# Nanobody substitutions at the interface with a *Lysinibacillus* tetratricopeptide repeat protein

Target, a tetratricopeptide repeat protein from *Lysinibacillus*: MKNKAIDTMISGLKEPLTDLEKSSAFIYIGQLYVDLKEYNKASEYFHKGLKIVEHQEFYFSPNFSKIIKIFIKNEELEKATYWLENFKRRIPFDKKFSKTR

Starting nanobody, numbered sequentially along the chain: QVQLQESGGGLVQAGGSLRLSCTTSGLTFSDYGLSWFRQAPGEEREFVGAIGASGGKTDYADSVKGRFTISRDNAKNTFYLQMNSLKTEDTAVYYCAALSVHFDDDDSDGLYWGQGTQVTVSS

In silico complex, binder last:
């Protein structure tokens, strides 16, 4: 079921998508890999998704704290620190980013 | 109050060695993964290396692999960066950072930074 959903999402990435749409798709695939307990693959998709939009404005999502937890679980301290600092810089745009301190 | 304090910076000739320390207080040291970052004037801060809370997993930037070694001493609440074969390109302010393995989105902070220590490598 989740592997089929992943295959469908990957197939959809072949369509012309905006950066925000691609990022959301990668983050969703990452969540499916978390559900499958495939944390290294989850981390890869989370990082790819965030990198696509790293210099753009976007609103906070509770998923961002969960993403940081996955980086920490994998002992990927560079990624965890990088994205925490990126999110901190967004606080003037959306104060909810202070929740990922 | 959580505090991270770097020490051991200074002036050294190229080819030399230097050992940085990051001493922590106000935290349960074994619950934290620890990282070194550096920032040269006019540059963005860059990752140097990290050691996990378990002490078994290390990671290094390509520019320092084979020259720098990270270690931790849980009995002294201290984290180290051994820098060998130093180059003028290694000149920067070096910062330690501590990141909790218990990170969550409640009101507690998961990431702490030190104040930095200057390393200057002369030719």
């Amino acid at each position: 079921m989740k592997n089929k959903a992943i295959d469908t999402m990957i197939s959809g990435l072949k369509e012309p998508l905006t950066d925000l749409e691609k990022s959301s798709a990668f983050i969703y695939i990452g969540q499916l890999y978390v559900d499958l307990k495939e944390y290294n693959k989850a981390s890869e998709y989370f990082h790819k998704g965030l990198k696509i939009v790293e210099h753009q404005e976007f609103y906070f999502s509770p998923n961002f704290s969960k993403i940081i937890k996955i980086f920490i679980k994998n002992e990927e301290l560079e990624k965890a620190t990088y994205w925490l600092e990126n999110f901190k810089r967004r606080i003037p745009f959306d104060k909810k980013f202070s929740k990922t301190r | 109050q959580v505090q991270l304090q770097e020490s051991g910076g200074g002036l050294v000739q190229a080819g030399g060695s230097l050992r940085l320390s990051c001493t922590t207080s106000g935290l349960t040291f074994s619950d934290y993964g620890l990282s070194w970052f550096r920032q040269a004037p006019g540059e963005e801060r860059e990752f140097v290396g990290a050691i996990g809370a378990s002490g078994g997993k290390t990671d290094y930037a390509d520019s320092v692999k084979g020259r720098f070694t990270i270690s931790r001493d849980n009995a002294k609440n201290t984290f180290y960066l051994q820098m060998n074969s130093l180059k003028t390109e290694d000149t920067a302010v070096y910062y330690c950072a501590a990141l909790s393995v218990h990170f969550d989105d409640d009101d507690s902070d998961g990431l702490y930074w030190g104040q930095g220590t200057q390393v200057t490598v002369s030719s």

All structures and binding outcomes here are computed predictions, and none has been checked by experiment.

## The CDR3 and CDR2 contact surfaces

The first design changes CDR3, with methionine in place of Phe103, threonine in place of Asp106, glutamate in place of Asp109 and tyrosine in place of Leu111. The result is a large predicted loss. In the starting baseline, Phe103 rests against the target's Ser65, Ile68, Ile72, Leu84 and Thr100, and Leu111 against its Thr81, Leu84 and Glu85. Asp109 forms a salt bridge with the target's Arg101, which Asp106 only grazes. The variant yields no reliable model of the complex, so the loss cannot be traced to any one contact.

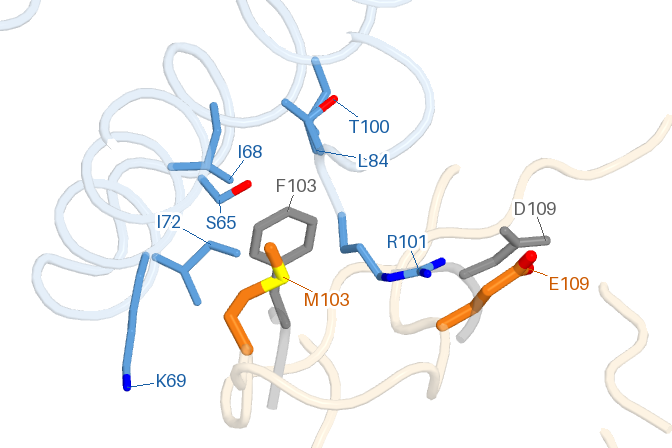
Methionine in place of Phe103 and glutamate in place of Asp109 near the target's Ile68, Ile72 and Arg101, with old side chains gray, new ones orange and target residues blue. These views use one predicted model apiece and draw its polar contacts as dashes; only those that persist from model to model count as bonds in the text.

The next design has leucine in place of Ile51 and asparagine in place of Asp59 in CDR2, with methionine in place of Leu99 and serine in place of Asp107 in CDR3. It is predicted to bind more weakly. Met99 extends its packing from the target's Ile72 to Leu77, Ala80 and Leu84, and Asn59 removes a negative charge near the target's Glu78. Position 51 stays marginal, and position 107 keeps its backbone hydrogen bond to the target's Arg101. These changes look harmless or helpful, and they leave the outcome unexplained.

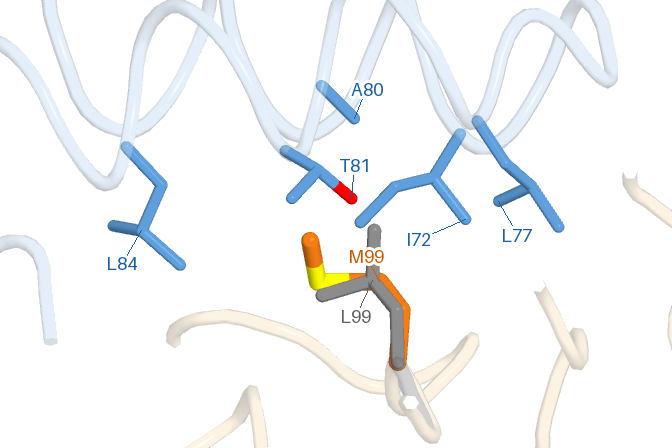
Methionine in place of Leu99, with the target's Ile72, Leu77, Ala80 and Leu84.

Threonine in place of Gly52 and isoleucine in place of Lys57 in CDR2 are then combined with leucine in place of Phe103 and proline in place of Asp105 in CDR3. This design is expected to be a much weaker binder. In the baseline, Lys57 lies against the target's Glu75 and hydrogen bonds to its Asn74 backbone, while Gly52 and Asp105 contribute little direct contact. Losing the aromatic ring at 103, losing the lysine or constraining the loops could each matter, but no dependable complex emerges to distinguish them.

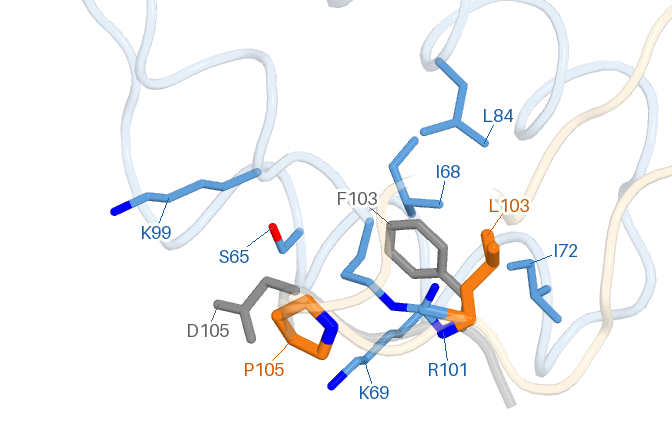
Leucine in place of Phe103 and proline in place of Asp105, with the target's Ile68, Lys69, Ile72 and Leu84.

Lysine in place of Gly52, alone in CDR2, is predicted to be deleterious. The glycine only brushes the target's Glu75 and Leu77, whereas the lysine packs against Glu75. However, the binder's Lys57 loses its contacts with the target's Asn74 and Glu75, and Phe103 no longer meets the target's Ser65. Despite its complementary charge, the long side chain may displace its neighbour and shift the binder.

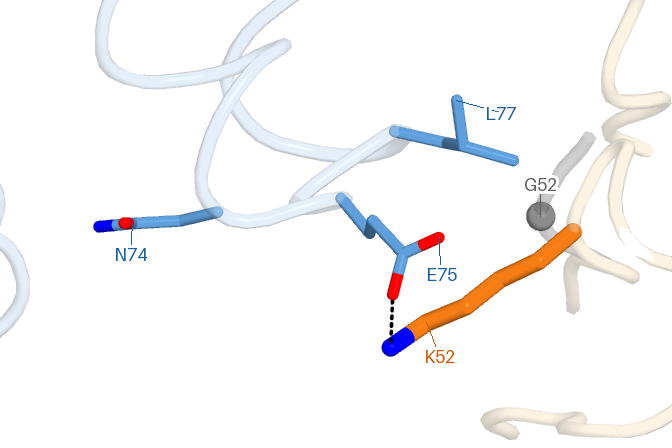
Lysine in place of Gly52, with the target's Asn74, Glu75 and Leu77.

Another design carries isoleucine in place of Leu34 in CDR1, plus methionine in place of Phe103, glutamate in place of Asp109 and glutamate in place of Gly110 in CDR3. It is predicted to bind far more weakly. Leu34 is peripheral in the baseline, but Gly110 makes a backbone-to-backbone hydrogen bond with the target's Arg101, beside the Asp109 salt bridge. The variant cannot be placed on the target with confidence. It shares Met103 and Glu109 with the first design, which casts suspicion on them without isolating either.

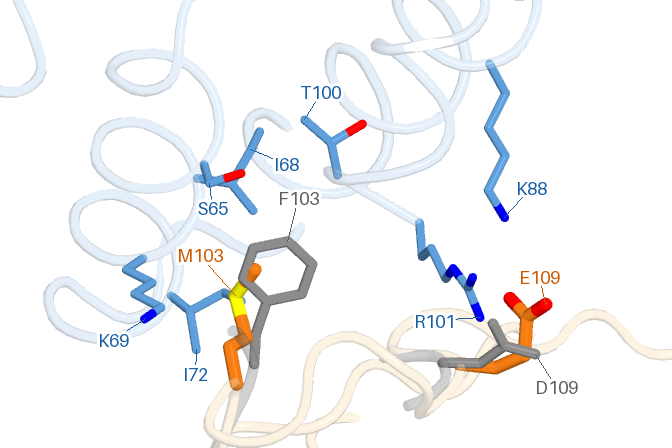
Methionine in place of Phe103 and glutamate in place of Asp109, with the target's Ser65, Ile68, Ile72 and Arg101.

## CDR3 against the target's helices

Tyrosine in place of Phe103, a single CDR3 substitution, gives a predicted gain. The ring keeps the phenylalanine's packing on the target and also reaches its Lys69. New hydrogen bonds form with the target's Ser65 and the backbone of its Thr100. Tyrosine probably suits this site because it covers the hydrophobic Ile68, Ile72 and Leu84 while offering a hydroxyl to the polar groups nearby. This design becomes the baseline.

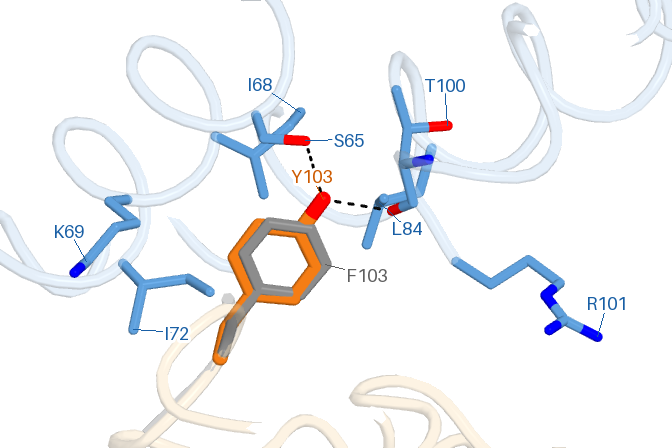
Tyrosine in place of Phe103, with the target's Ser65, Ile68, Ile72, Leu84 and Thr100.

The following design has glutamine in place of Gly33 in CDR1, with arginine in place of Leu99, glutamate in place of Asp105 and aspartate in place of Ser108 in CDR3. A large loss is predicted. In the baseline, Leu99 packs against the target's Ile72 and Leu77, and Asp105 now pairs with the target's Lys69. Gly33 skims the target's Leu77, and Ser108 has no stable partner. A charged arginine on that hydrophobic patch is a plausible cause, although no trustworthy complex is available to support this.

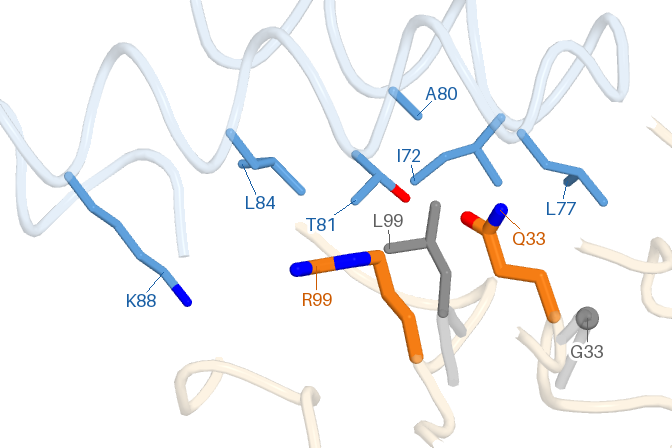
Arginine in place of Leu99 and glutamine in place of Gly33, with the target's Ile72, Leu77 and Leu84.

Asparagine in place of Ile51 in CDR2 accompanies glycine in place of Ser108, tyrosine in place of Asp109 and arginine in place of Leu111 in CDR3. Together they are predicted to be strongly deleterious. The substitutions remove the charge that pairs with the target's Arg101 and put a charge where leucine covers the target's Thr81 and Leu84. Ile51 and Ser108 have little or no contact to lose. The variant's placement is too uncertain for these effects to be separated.

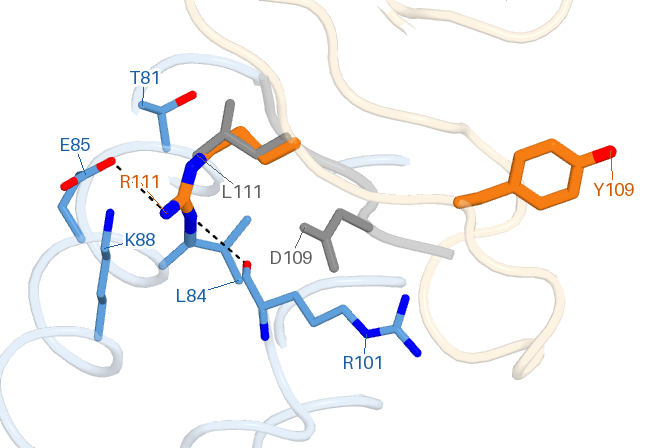
Arginine in place of Leu111 and tyrosine in place of Asp109, with the target's Thr81, Leu84, Glu85 and Arg101.

With histidine in place of Tyr103 in CDR3, the design is expected to be a far weaker binder. Histidine still packs against the target's Ile68, Ile72, Leu84 and Thr100, and it hydrogen bonds to the backbone of Thr100 and Arg101. It loses contact with the target's Ser65 and Lys69, however, and the salt bridge to Lys69 passes from the binder's Asp105 to Asp104. The smaller, more polar ring appears to fill the site less well than tyrosine.

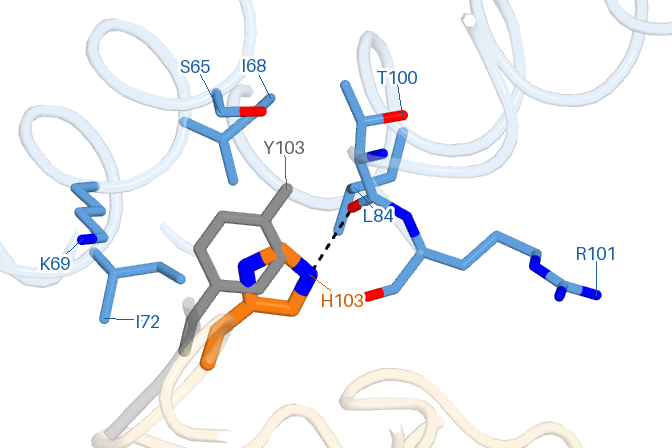
Histidine in place of Tyr103, with the target's Ser65, Ile68, Lys69, Ile72 and Thr100.

## CDR3 near the target's C-terminus

One design alters only CDR3, with valine in place of Leu99, glutamine in place of Asp104, leucine in place of Asp106 and glycine in place of Ser108. It is predicted to bind more tightly. Val99 retains the packing on the target's Ile72 and Leu77, and positions 106 and 108 have no steady contact before or after. The clearest change is at 104, where aspartate lay against the target's Lys69. Glutamine instead hydrogen bonds to the target's Ser65 and to the backbone of its Lys99, Thr100 and Arg101. Credit cannot be assigned from this design alone, and all four substitutions enter the baseline.

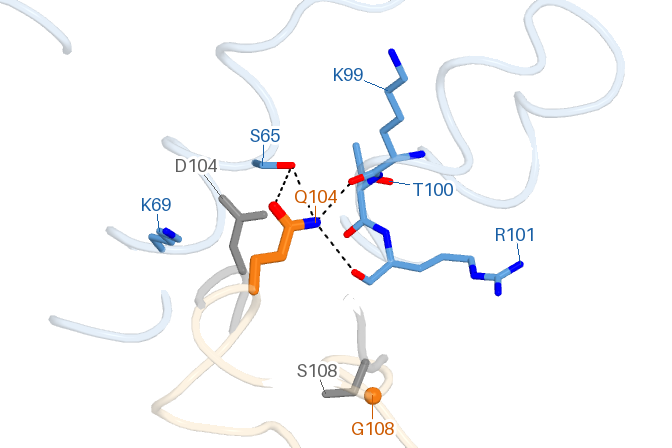
Glutamine in place of Asp104 and glycine in place of Ser108, with the target's Ser65, Lys69, Lys99, Thr100 and Arg101.

Restoring aspartate in place of Gln104, with nothing else changed, produces a predicted loss. The side chain returns to the target's Lys69 and gives up the glutamine's hydrogen bonds. Elsewhere, the binder's Tyr103 loses its bond to Ser65, Asp105 its salt bridge to Lys69, and Val99 its packing on Leu77. This reversal isolates a contribution from Gln104. Its longer amide can both donate and accept hydrogen bonds, which probably suits the target's exposed backbone better than a short carboxylate.

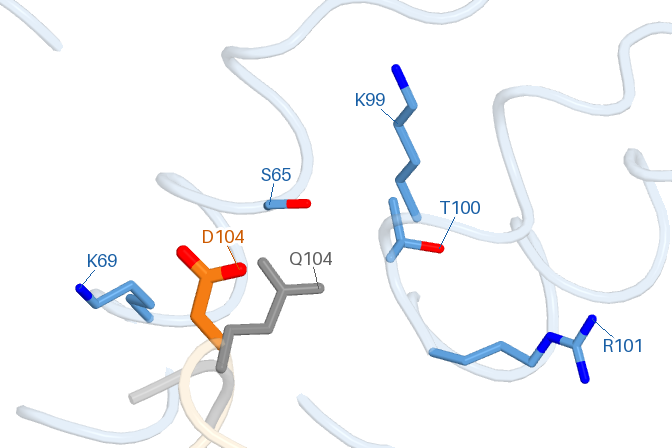
Aspartate in place of Gln104, with the target's Ser65, Lys69, Lys99 and Arg101.

## CDR1, CDR2 and their CDR3 neighbours

Tyrosine in place of Leu34 in CDR1 is predicted to be beneficial. Both residues make only glancing contact with the target's Leu77, so the contacts do not account for the gain. An effect on the nanobody's own loop packing is possible but speculative. Tyr34 is carried into the baseline.

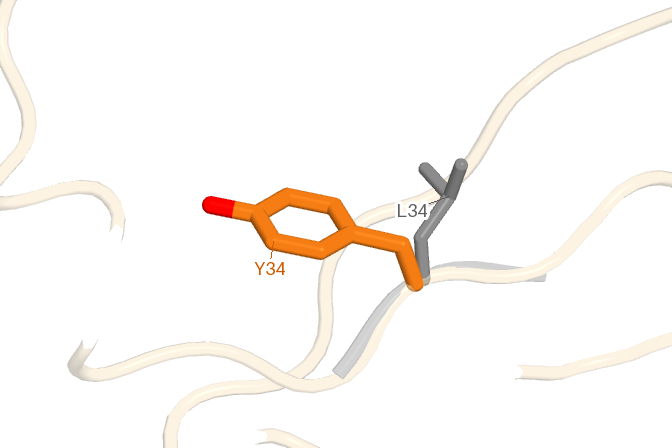
Tyrosine in place of Leu34, with no target residue close enough to be drawn.

Next door in CDR1, leucine in place of Gly33 brings a large predicted loss. Where glycine hardly meets the target, leucine packs against its Glu75 and Leu77. Meanwhile the binder's Ser54 loses its hydrogen bond to Glu75, and Tyr103 loses its bond to Ser65. The added bulk may push the binder out of register, so that a local contact comes at the expense of a more distant one.

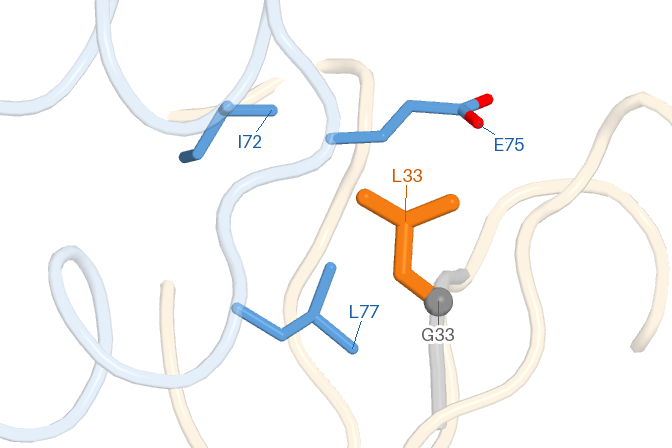
Leucine in place of Gly33, with the target's Ile72, Glu75 and Leu77.

Valine in place of Ile51 and tyrosine in place of Ser54 in CDR2 are joined by asparagine in place of Ser100 and alanine in place of Gln104 in CDR3. The design is predicted to bind much more weakly. Positions 51 and 100 remain marginal, and Tyr54 packs on the target's Glu75, bonding to it through the backbone. Ala104 cannot make the glutamine's hydrogen bonds, and the bonds from Tyr103 to the target's Ser65 and from Lys57 to its Asn74 also disappear. New contacts from Val101 to the target's Ile72 and from Gly110 to its Arg101 apparently do not compensate. The loss of Gln104 is a likely contributor, though it is not isolated here.

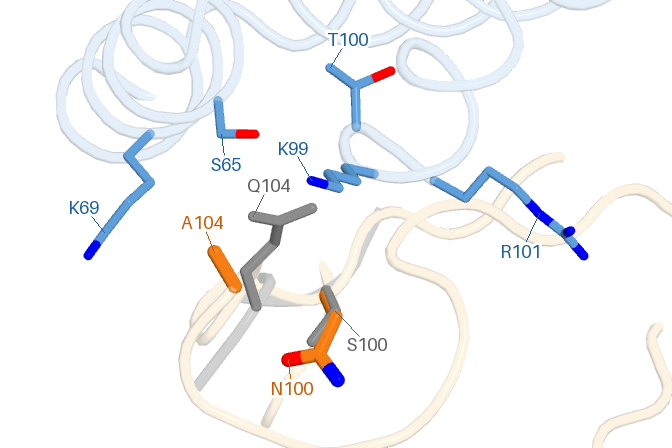
Alanine in place of Gln104 and asparagine in place of Ser100, with the target's Ser65, Lys69, Lys99 and Arg101.

Aspartate in place of Ser54 in CDR2 is predicted to be neutral. The serine's hydrogen bond to the target's Glu75 is lost, as is the bond from Lys57 to the target's Asn74 backbone. Aspartate makes no lasting contact, as might be expected beside another carboxylate. These hydrogen bonds therefore seem to contribute little, and the baseline keeps Ser54.

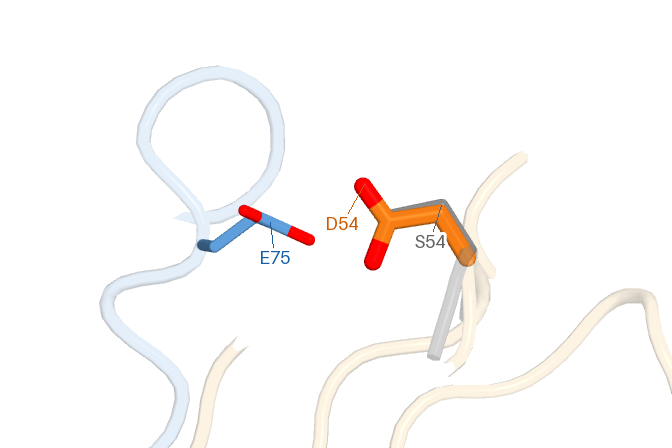
Aspartate in place of Ser54, with the target's Glu75.

A further design has glycine in place of Tyr34 in CDR1, with leucine in place of Val99, threonine in place of Val101 and aspartate in place of Gln104 in CDR3. It is expected to be a much weaker binder. Contacts at 34, 99 and 101 hardly change. Asp104 trades the glutamine's hydrogen bonds for a salt bridge with the target's Lys69, which loses its contacts with the binder's Asp105 and Tyr103. Tyr103 again loses its bond to the target's Ser65. Aspartate at 104 is already a predicted loss by itself, and removing Tyr34 may add to it.

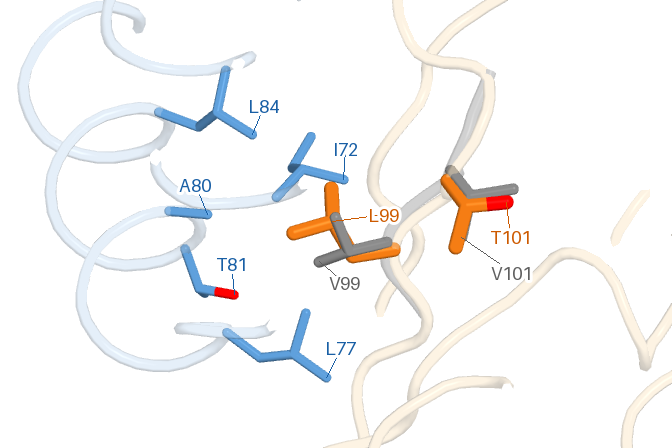
Leucine in place of Val99 and threonine in place of Val101, with the target's Ile72, Leu77 and Leu84.

## What the predictions favor

The best design carries Tyr34, Val99, Tyr103, Gln104, Leu106 and Gly108. It has a confidently modelled interface and is predicted to bind far more tightly than the starting nanobody.

Final sequence: QVQLQESGGGLVQAGGSLRLSCTTSGLTFSDYGYSWFRQAPGEEREFVGAIGASGGKTDYADSVKGRFTISRDNAKNTFYLQMNSLKTEDTAVYYCAAVSVHYQDLDGDGLYWGQGTQVTVSS

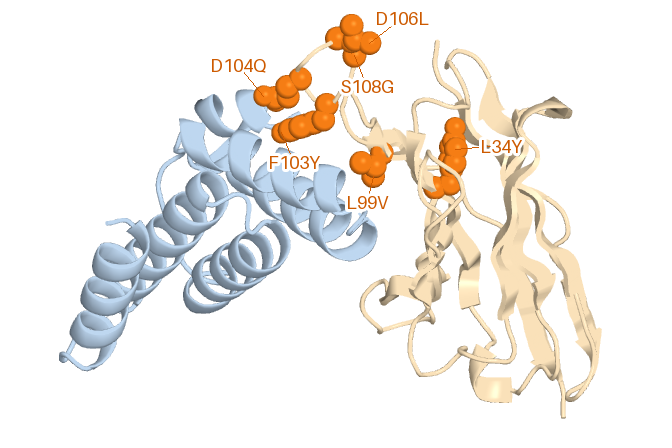
The final complex, with the target pale blue, the binder pale orange and side chains that differ from the start shown as orange spheres.

The predictions favor a CDR3 that pairs hydrophobic packing with well-placed hydrogen bonds. Tyrosine is preferred at 103, covering the target's Ile68, Ile72 and Leu84 while bonding to its Ser65 and Thr100. Glutamine is preferred at 104, reaching the target's Ser65 and C-terminal backbone and leaving its Lys69 to the binder's Asp105. Tyrosine is also favored at 34, for reasons the contacts do not reveal.

The surrounding interface uses an aliphatic residue at 99 against the target's Ile72 and Leu77, and Leu111 and framework Trp113 around its Thr81 and Glu85. Framework Phe37 and Phe47 and CDR2 Ala50 add packing along the same stretch of the target. None of these preferences is tested in isolation.

The predictions disfavor histidine at 103, aspartate at 104, and bulky replacements for glycine such as leucine at 33 or lysine at 52. Charges at 99 and 111 warrant caution, although they appear only alongside other substitutions. Position 54 tolerates the loss of its hydrogen bond, whereas losing contact between position 103 and the target's Ser65 repeatedly accompanies weaker predicted binding.